The target was a transferase from Escherichia coli, possibly a single domain of the enzyme, with the sequence: MIGANCLIGNYAFIRPGTIISNGVKIGFATEIKNAVIEAEATIGPQCFIADSVVANQAYLGAQVRTSNHRLDQQPVSVRTPEGIIATGCDKLGCYIGQRSRLGVQVIILPGRIISPNTQLGPRVIVERNLPPGTYSLRQELIRTGD

The starting design was a minibinder of 79 residues, with the sequence: DDDDDERRERKRLEKRAKKLRKKLKKKRRRRDDDDDDDDDRMRSLFGLLILLYAVIRDEEVELESLERIVAQAEMMLAQ

Predicted complex (target, then binder):
Amino acid sequence: MIGANCLIGNYAFIRPGTIISNGVKIGFATEIKNAVIEAEATIGPQCFIADSVVANQAYLGAQVRTSNHRLDQQPVSVRTPEGIIATGCDKLGCYIGQRSRLGVQVIILPGRIISPNTQLGPRVIVERNLPPGTYSLRQELIRTGD
Amino acid sequence: DDDDDERRERKRLEKRAKKLRKKLKKKRRRRDDDDDDDDDRMRSLFGLLILLYAVIRDEEVELESLERIVAQAEMMLAQ
């Protein structure tokens, strides 16, 4: 199901179970499956968005990847303020809160919640739920040789 | 006032989400051992409802977004 006024880039692959609301932009070669993409969200090129909710006006940079399966093959759990919910699901992505902005190559581990109005710098790996805020990696470039 | 109205609407959405969760959990138990496509859809729908339920109590999430997600989940489950 795809709403009105969407822009779908070339080679985008929208798989079953996906709902795309009005005004959504999907970049080149992005793959989306079993996901709810809310109004006015922008998903950059070459993303993988699976088993997830992307809330309204969220911005995802290029190559943002949701991981929907745990390496230890245990069911996905979701942490809430009231406790941990054992979902029983082998596959579950994440919730990306409204108006959040994710830099290129951000990776989100299974079952995580990113709060609304949150900014993530490039290559951040989301390993826990993130309260509202701005998160980035510190990088040190060391010049070696010529 | 406006705050009380929003709280009432949020409670209505929470009640709808709880009903959906129970309904889906009941259907999932009956089909737990199957590997066909219907089971994959039920597992995926259950997971999305869990994510919705986890965030529906976050007052920073806009009510319209929550209403849309719940409505979409209800439509998917009715099929």

The site on the target combined strand residues, among them Ile19, Val36, Val53, Val78 and Ile85, with loop residues such as Asn34, Glu38, Glu82, Thr87, Tyr95, Gln98 and Ile113. It thus offered nonpolar surface interspersed with polar and acidic groups. The starting design met it mainly through its second and third helices and the loop between them. All structures described here were predicted, and every outcome was computed from those predictions rather than measured. Each candidate was compared with the baseline, the best design obtained up to that point.

The first candidate, F46L+L48E, was predicted to impair binding. In the binder's second helix, Phe46 had rested against the target's Thr87 and Leu48 against its Ser52. The variant could not be placed reliably on the target, so its own contacts were unknown. Shrinking an aromatic side chain and putting a charge in place of a leucine could each have been costly, but their effects could not be separated.

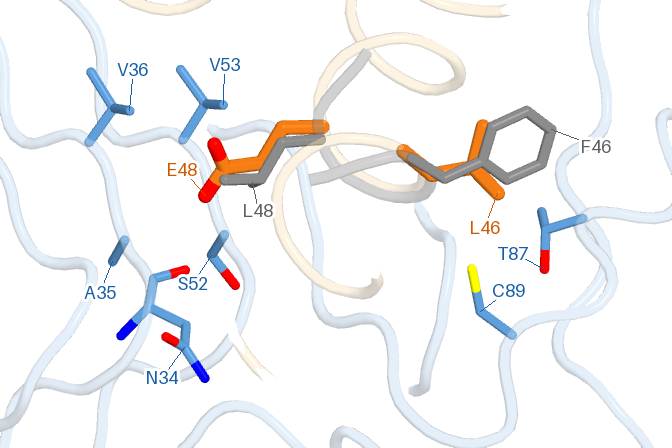
F46L+L48E near the target's Asn34, Val36, Ser52, Thr87 and Cys89, with old side chains in gray, new ones in orange and target residues in blue. Throughout, dashed lines are the polar contacts of just the one model drawn; the text follows the consensus of the predictions, so the two can differ.

With L48F alone, the modelled interface deteriorated. Leu48 had lain against the target's Ser52, whereas the phenylalanine variant had no dependable bound arrangement. Since the side chain remained nonpolar, the result suggested that shape mattered here, a rigid ring perhaps fitting less well than a branched aliphatic group. The starting design remained the baseline.

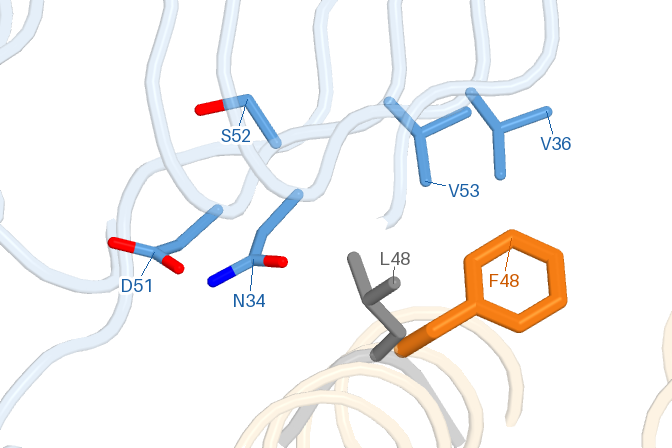
L48F beside the target's Val36, Asp51, Ser52 and Val53.

The pair I50M+Q72H was predicted to improve binding. In the second helix, Ile50 had touched the target's Val78, Ile85 and Thr87, of which Met50 retained only Thr87. In the third helix, His72 lay against the target's Ile19, as Gln72 had. Elsewhere, the binder's Glu60 reached Pro132 and its Val61 reached Tyr95 and Pro116, while its Arg28 lost a hydrogen bond to the backbone of Gly88. The benefit may have come from closer seating of the binder's loop, although neither mutation could be credited alone. Both were carried forward.

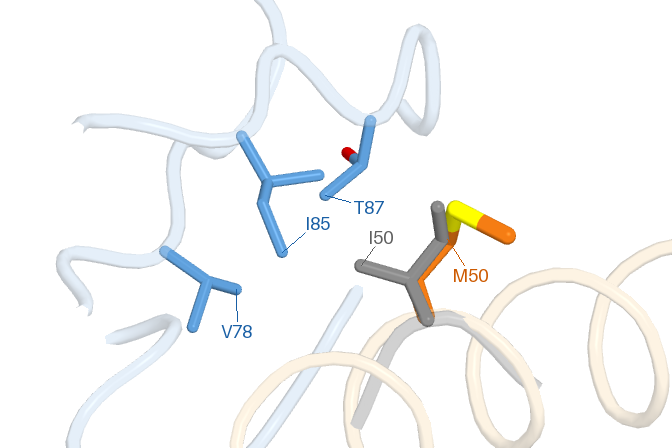
I50M with the target's Val78, Ile85 and Thr87.

The next mutation, S44G, was expected to enhance affinity. Ser44, in the second helix, had contacted the target's Asn34 and formed a hydrogen bond to its backbone; Gly44 only grazed the target's Asn34 and Asp51. The lost contacts did not explain the gain, though removing the side chain may have let the helix settle more comfortably. A hydrogen bond in a model was evidently not always worth preserving, and Gly44 entered the baseline.

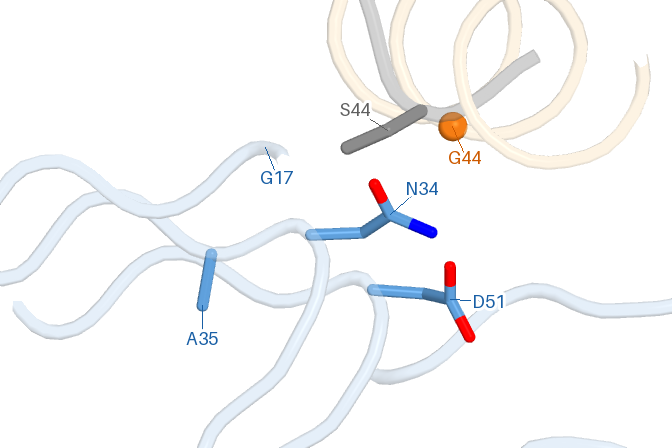
S44G near the target's Gly17, Asn34, Ala35 and Asp51.

The candidate carrying L63P was predicted to bind more tightly. Neither leucine nor proline at this position, at the beginning of the third helix, made lasting contact with the target. Around it, the binder's Leu51 exchanged Leu92 for Tyr95 and its Arg57 came to rest on Thr80 and Glu82. Its Ala54 lost contact with Ile113, and the backbone of its Glu60 lost a hydrogen bond to Gln98. Proline restricts the backbone and is well suited to the first turn of a helix, so it may have acted indirectly by setting the geometry of the adjoining loop. The mutation was retained.

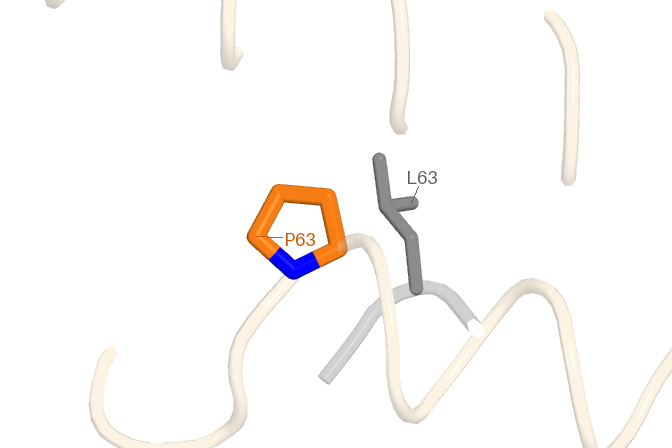
L63P, with no target residue close enough to be drawn.

H72F was predicted to be damaging. By this stage the binder's His72 lay against the target's Ile19, Val36 and Glu38 and formed a hydrogen bond with Glu38. Phe72 kept the nonpolar partners but lost Glu38. Other contacts shifted in both directions: the binder's Asp58 gained a hydrogen bond to Ser115, for example, while its Arg68 lost one to Gln98 and its Met75 left Ile19. Histidine probably suited this boundary between nonpolar and acidic surface because its ring can both pack and donate a hydrogen bond. It stayed in the baseline.

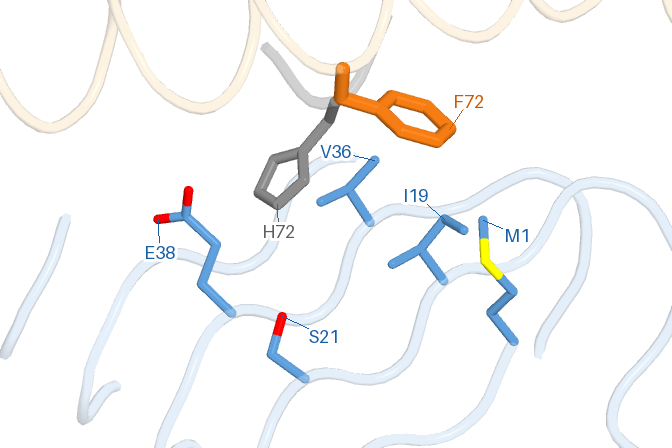
H72F among the target's Ile19, Val36 and Glu38.

On introduction of E62H, the modelled interface deteriorated sharply. Glu62, in the binder's loop between the second and third helices, had formed a hydrogen bond with the target's Gln98, which His62 scarcely reached. The binder's Leu48 also moved from Val36 toward the target's Asn34 and Asp51, its Arg57 left Thr80, and its Arg68 stopped packing against Glu38. A new backbone hydrogen bond from Gly44 to Asn34 did not compensate. The glutamate, a flexible hydrogen-bond acceptor, appeared to help hold the wider interface in register, and it was kept.

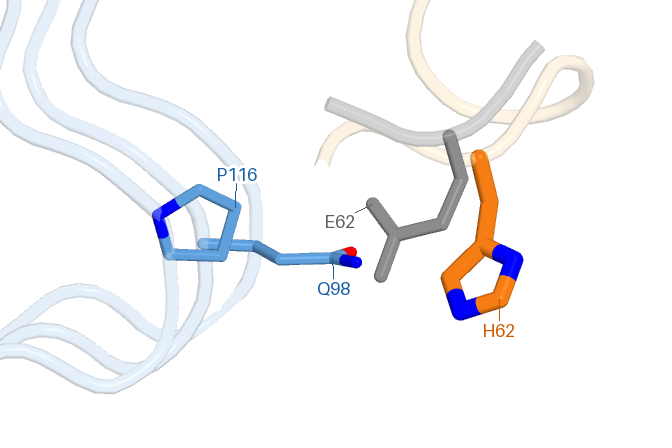
E62H next to the target's Gln98 and Pro116.

R57K was predicted to be tolerated, leaving binding about the same. Like Arg57 at the end of the second helix, Lys57 lay against the target's Thr80 and Glu82 and formed a salt bridge with Glu82. A long, positively charged side chain of either kind therefore seemed sufficient. As lysine offered no advantage, it was not adopted.

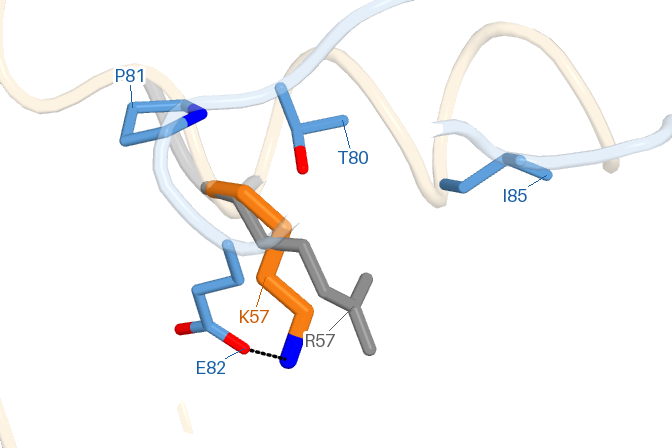
R57K with the target's Thr80, Pro81, Glu82 and Ile85.

K11R left predicted binding essentially unchanged. The position lay in the binder's first helix, where neither lysine nor arginine engaged the target consistently. An exchange that preserved charge away from the interface had little to alter, and the baseline stood.

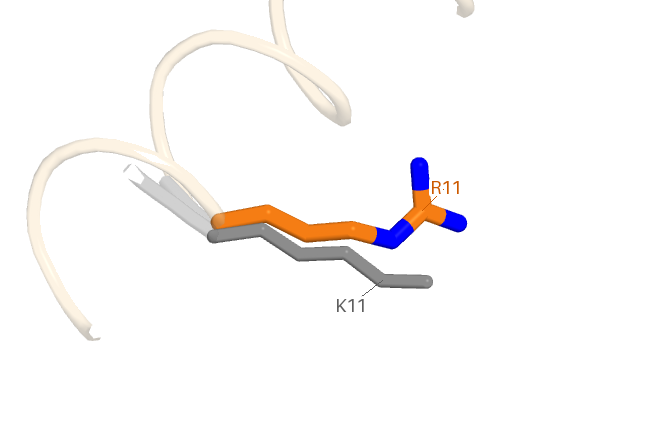
K11R, with no target residue within drawing distance.

V55R was expected to reduce affinity greatly. Val55, in the second helix, had nestled against the target's Tyr95 and Ile113, and with arginine in its place no credible complex emerged. A compact nonpolar side chain suited those aromatic and aliphatic partners, whereas arginine would probably have crowded them and buried a charge. The mutation was discarded.

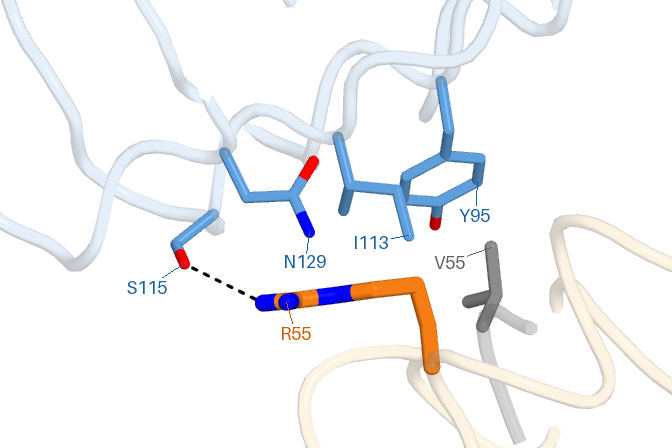
V55R near the target's Tyr95, Ile113 and Ser115.

The S65R candidate was predicted to bind far more weakly. In the baseline, Ser65 of the third helix only brushed the target's Tyr95 and Gln98, yet the arginine variant could not be positioned with confidence. The serine's sparse contacts did not account for so large a loss. More plausibly, the helix passed close enough to the target that a long side chain had no room, so that light contact did not imply freedom to mutate. Serine was retained.

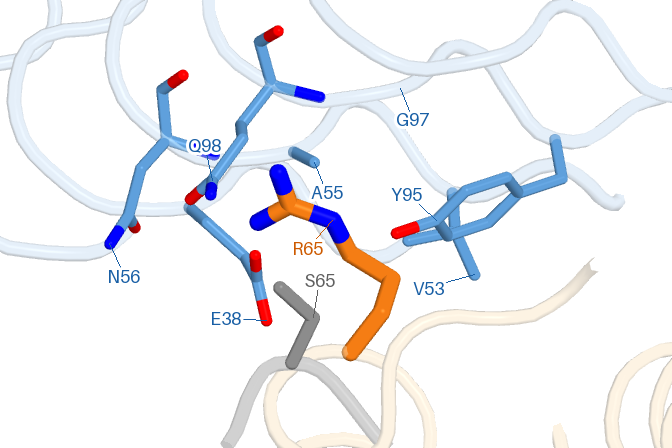
S65R, laid onto the earlier design's pose, near the target's Glu38, Asn56, Tyr95 and Gln98.

With E60T+I69L, the modelled interface improved. In the binder's loop, Glu60 had leaned on the target's Ser115 and Pro132; Thr60 kept Pro132 and formed a hydrogen bond with Ser115. In the third helix, Leu69 preserved the contact of Ile69 with the target's Tyr95 and extended to Val53. The binder's Asp58 also gained Ile113 and its Glu62 packed against Gln98, while its Leu51 lost Cys94. Both the short hydroxyl-bearing side chain and the differently branched aliphatic one may have fitted better, but neither was tested alone. The pair became part of the baseline.

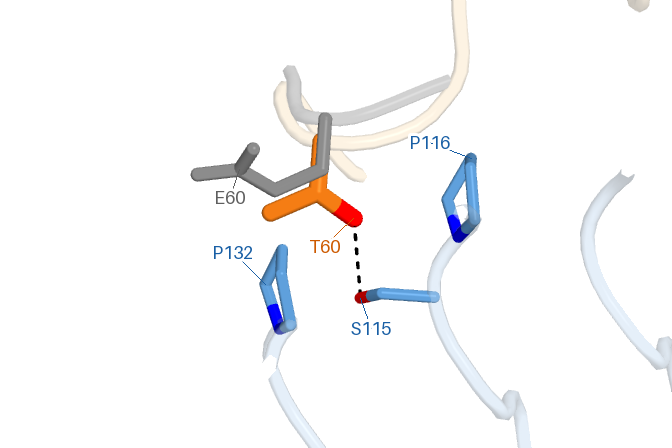
E60T with the target's Ser115, Pro116 and Pro132.

L24V+D37E was predicted to be neutral. Position 24 in the first helix and position 37 in the second had no persistent contact with the target before or after mutation. The binder's Leu51 regained the target's Cys94, but without evident benefit, and the pair was not carried forward.

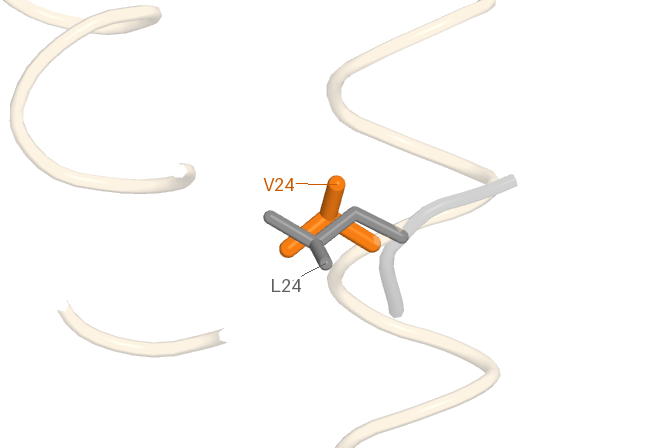
L24V, with no target residue near enough to appear.

For K25E+R57K, no appreciable change in affinity was expected. The charge reversal at position 25 fell in the first helix, out of steady reach of the target. Lys57 again reproduced the packing of arginine against the target's Thr80 and Glu82, together with the salt bridge. This agreed with the result for R57K alone, and the baseline was unaltered.

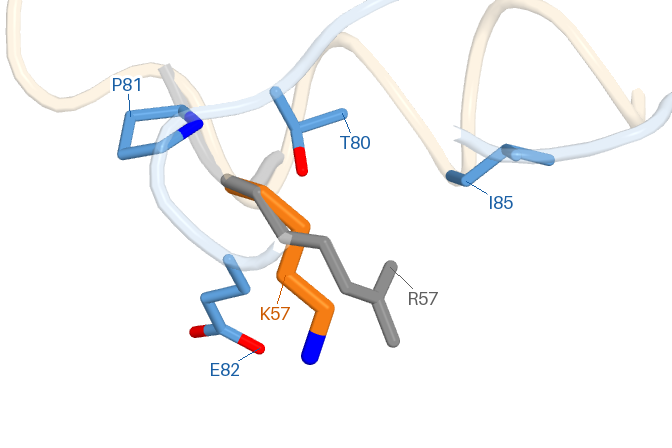
R57K beside the target's Thr80, Pro81, Glu82 and Ile85.

K11R, applied to the updated baseline, again made no real difference to predicted binding. Both side chains still stood clear of the target, and lysine was left in place.

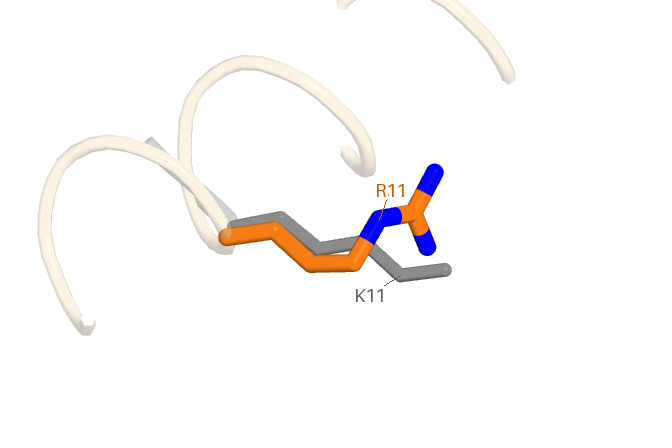
K11R, with no target residue in range to be shown.

R28M was predicted to be tolerated, with neither gain nor loss. Arg28 of the first helix had formed hydrogen bonds to the target's backbone at Thr87 and Gly88 in the starting design, but it no longer made regular contact, and neither did Met28. The interface had apparently ceased to rely on this position, and the mutation was not adopted.

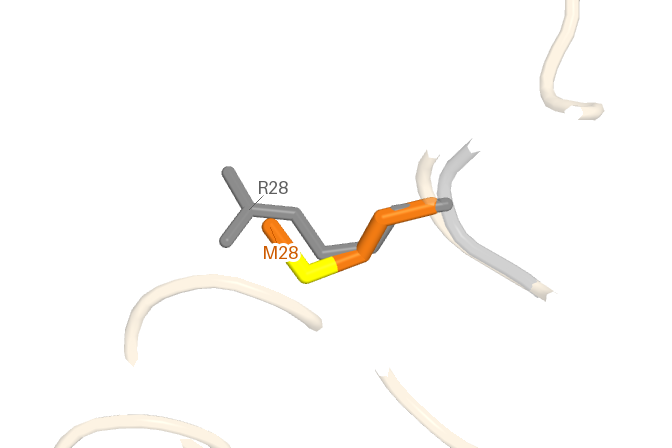
R28M, with no target residue close enough to be included.

L51V+D58R was predicted to impair binding severely. The binder's Leu51, in the second helix, had rested on the target's Tyr95, and its Asp58, in the following loop, on Ile113. No trustworthy complex was obtained for the variant. The shorter valine may have failed to reach Tyr95, or the larger, oppositely charged arginine may have disturbed the loop; the paired change could not distinguish these possibilities. Neither mutation was kept.

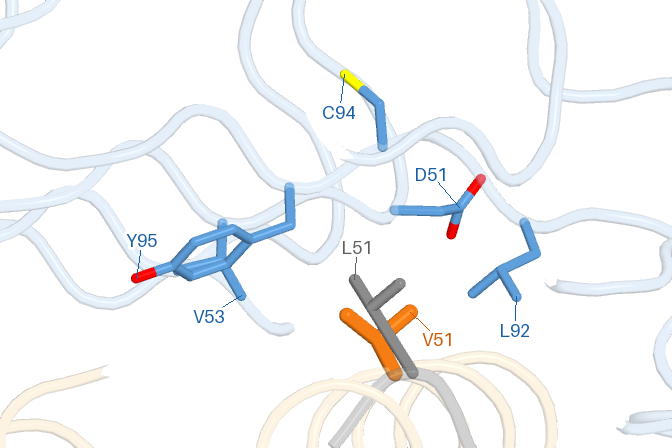
L51V near the target's Val53, Leu92, Cys94 and Tyr95.

The best design overall was therefore the baseline established by E60T+I69L, carrying S44G+I50M+E60T+L63P+I69L+Q72H relative to the start. Its interface was modelled with confidence, and it was predicted to bind far better than the starting design.

Its sequence was: DDDDDERRERKRLEKRAKKLRKKLKKKRRRRDDDDDDDDDRMRGLFGLLMLLYAVIRDETVEPESLERLVAHAEMMLAQ

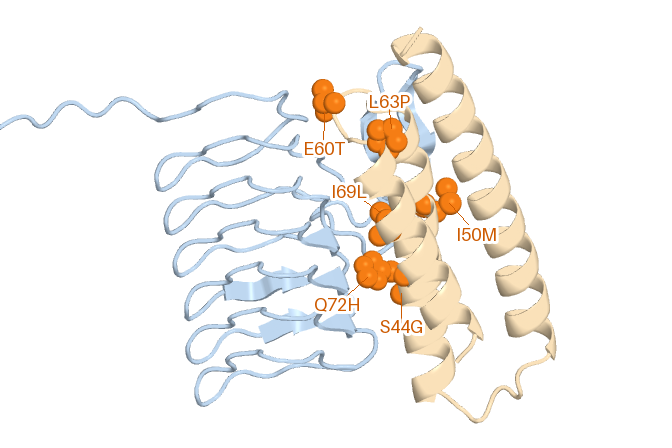
The whole final complex, with the target in pale blue, the binder in pale orange and the side chains that differ from the start as orange spheres.

Taken together, the predictions favored a binder that covered the target's Tyr95 and its neighbours with aliphatic side chains. The binder's Leu51, Val55, Val61 and Leu69 all met Tyr95, with Val55 also reaching Ile113 and Leu69 reaching Val53. The nonpolar contact continued through Leu48 on the target's Val36, Phe46 on Cys89, Met50 on Thr87, Ala54 on Val78, and Met75 and Met76 on Ile19, although several of these positions were never varied alone.

Around this surface, the predictions favored matched polar partners: glutamate at binder position 62 for the target's Gln98, histidine rather than phenylalanine at 72 for Glu38, and either arginine or lysine at 57 for Glu82. Thr60 bonded to Ser115, and the untested Arg68 bridged to Glu38 and bonded to Gln98. Glycine at 44 and proline at 63 were also preferred, probably for reasons of fit and backbone shape, while the positions sampled in the first helix made little difference. The changes to avoid, on these predictions, were above all arginine at 55 or 65, histidine at 62 and the combination L51V+D58R, followed by phenylalanine at 48 or 72 and the combination F46L+L48E.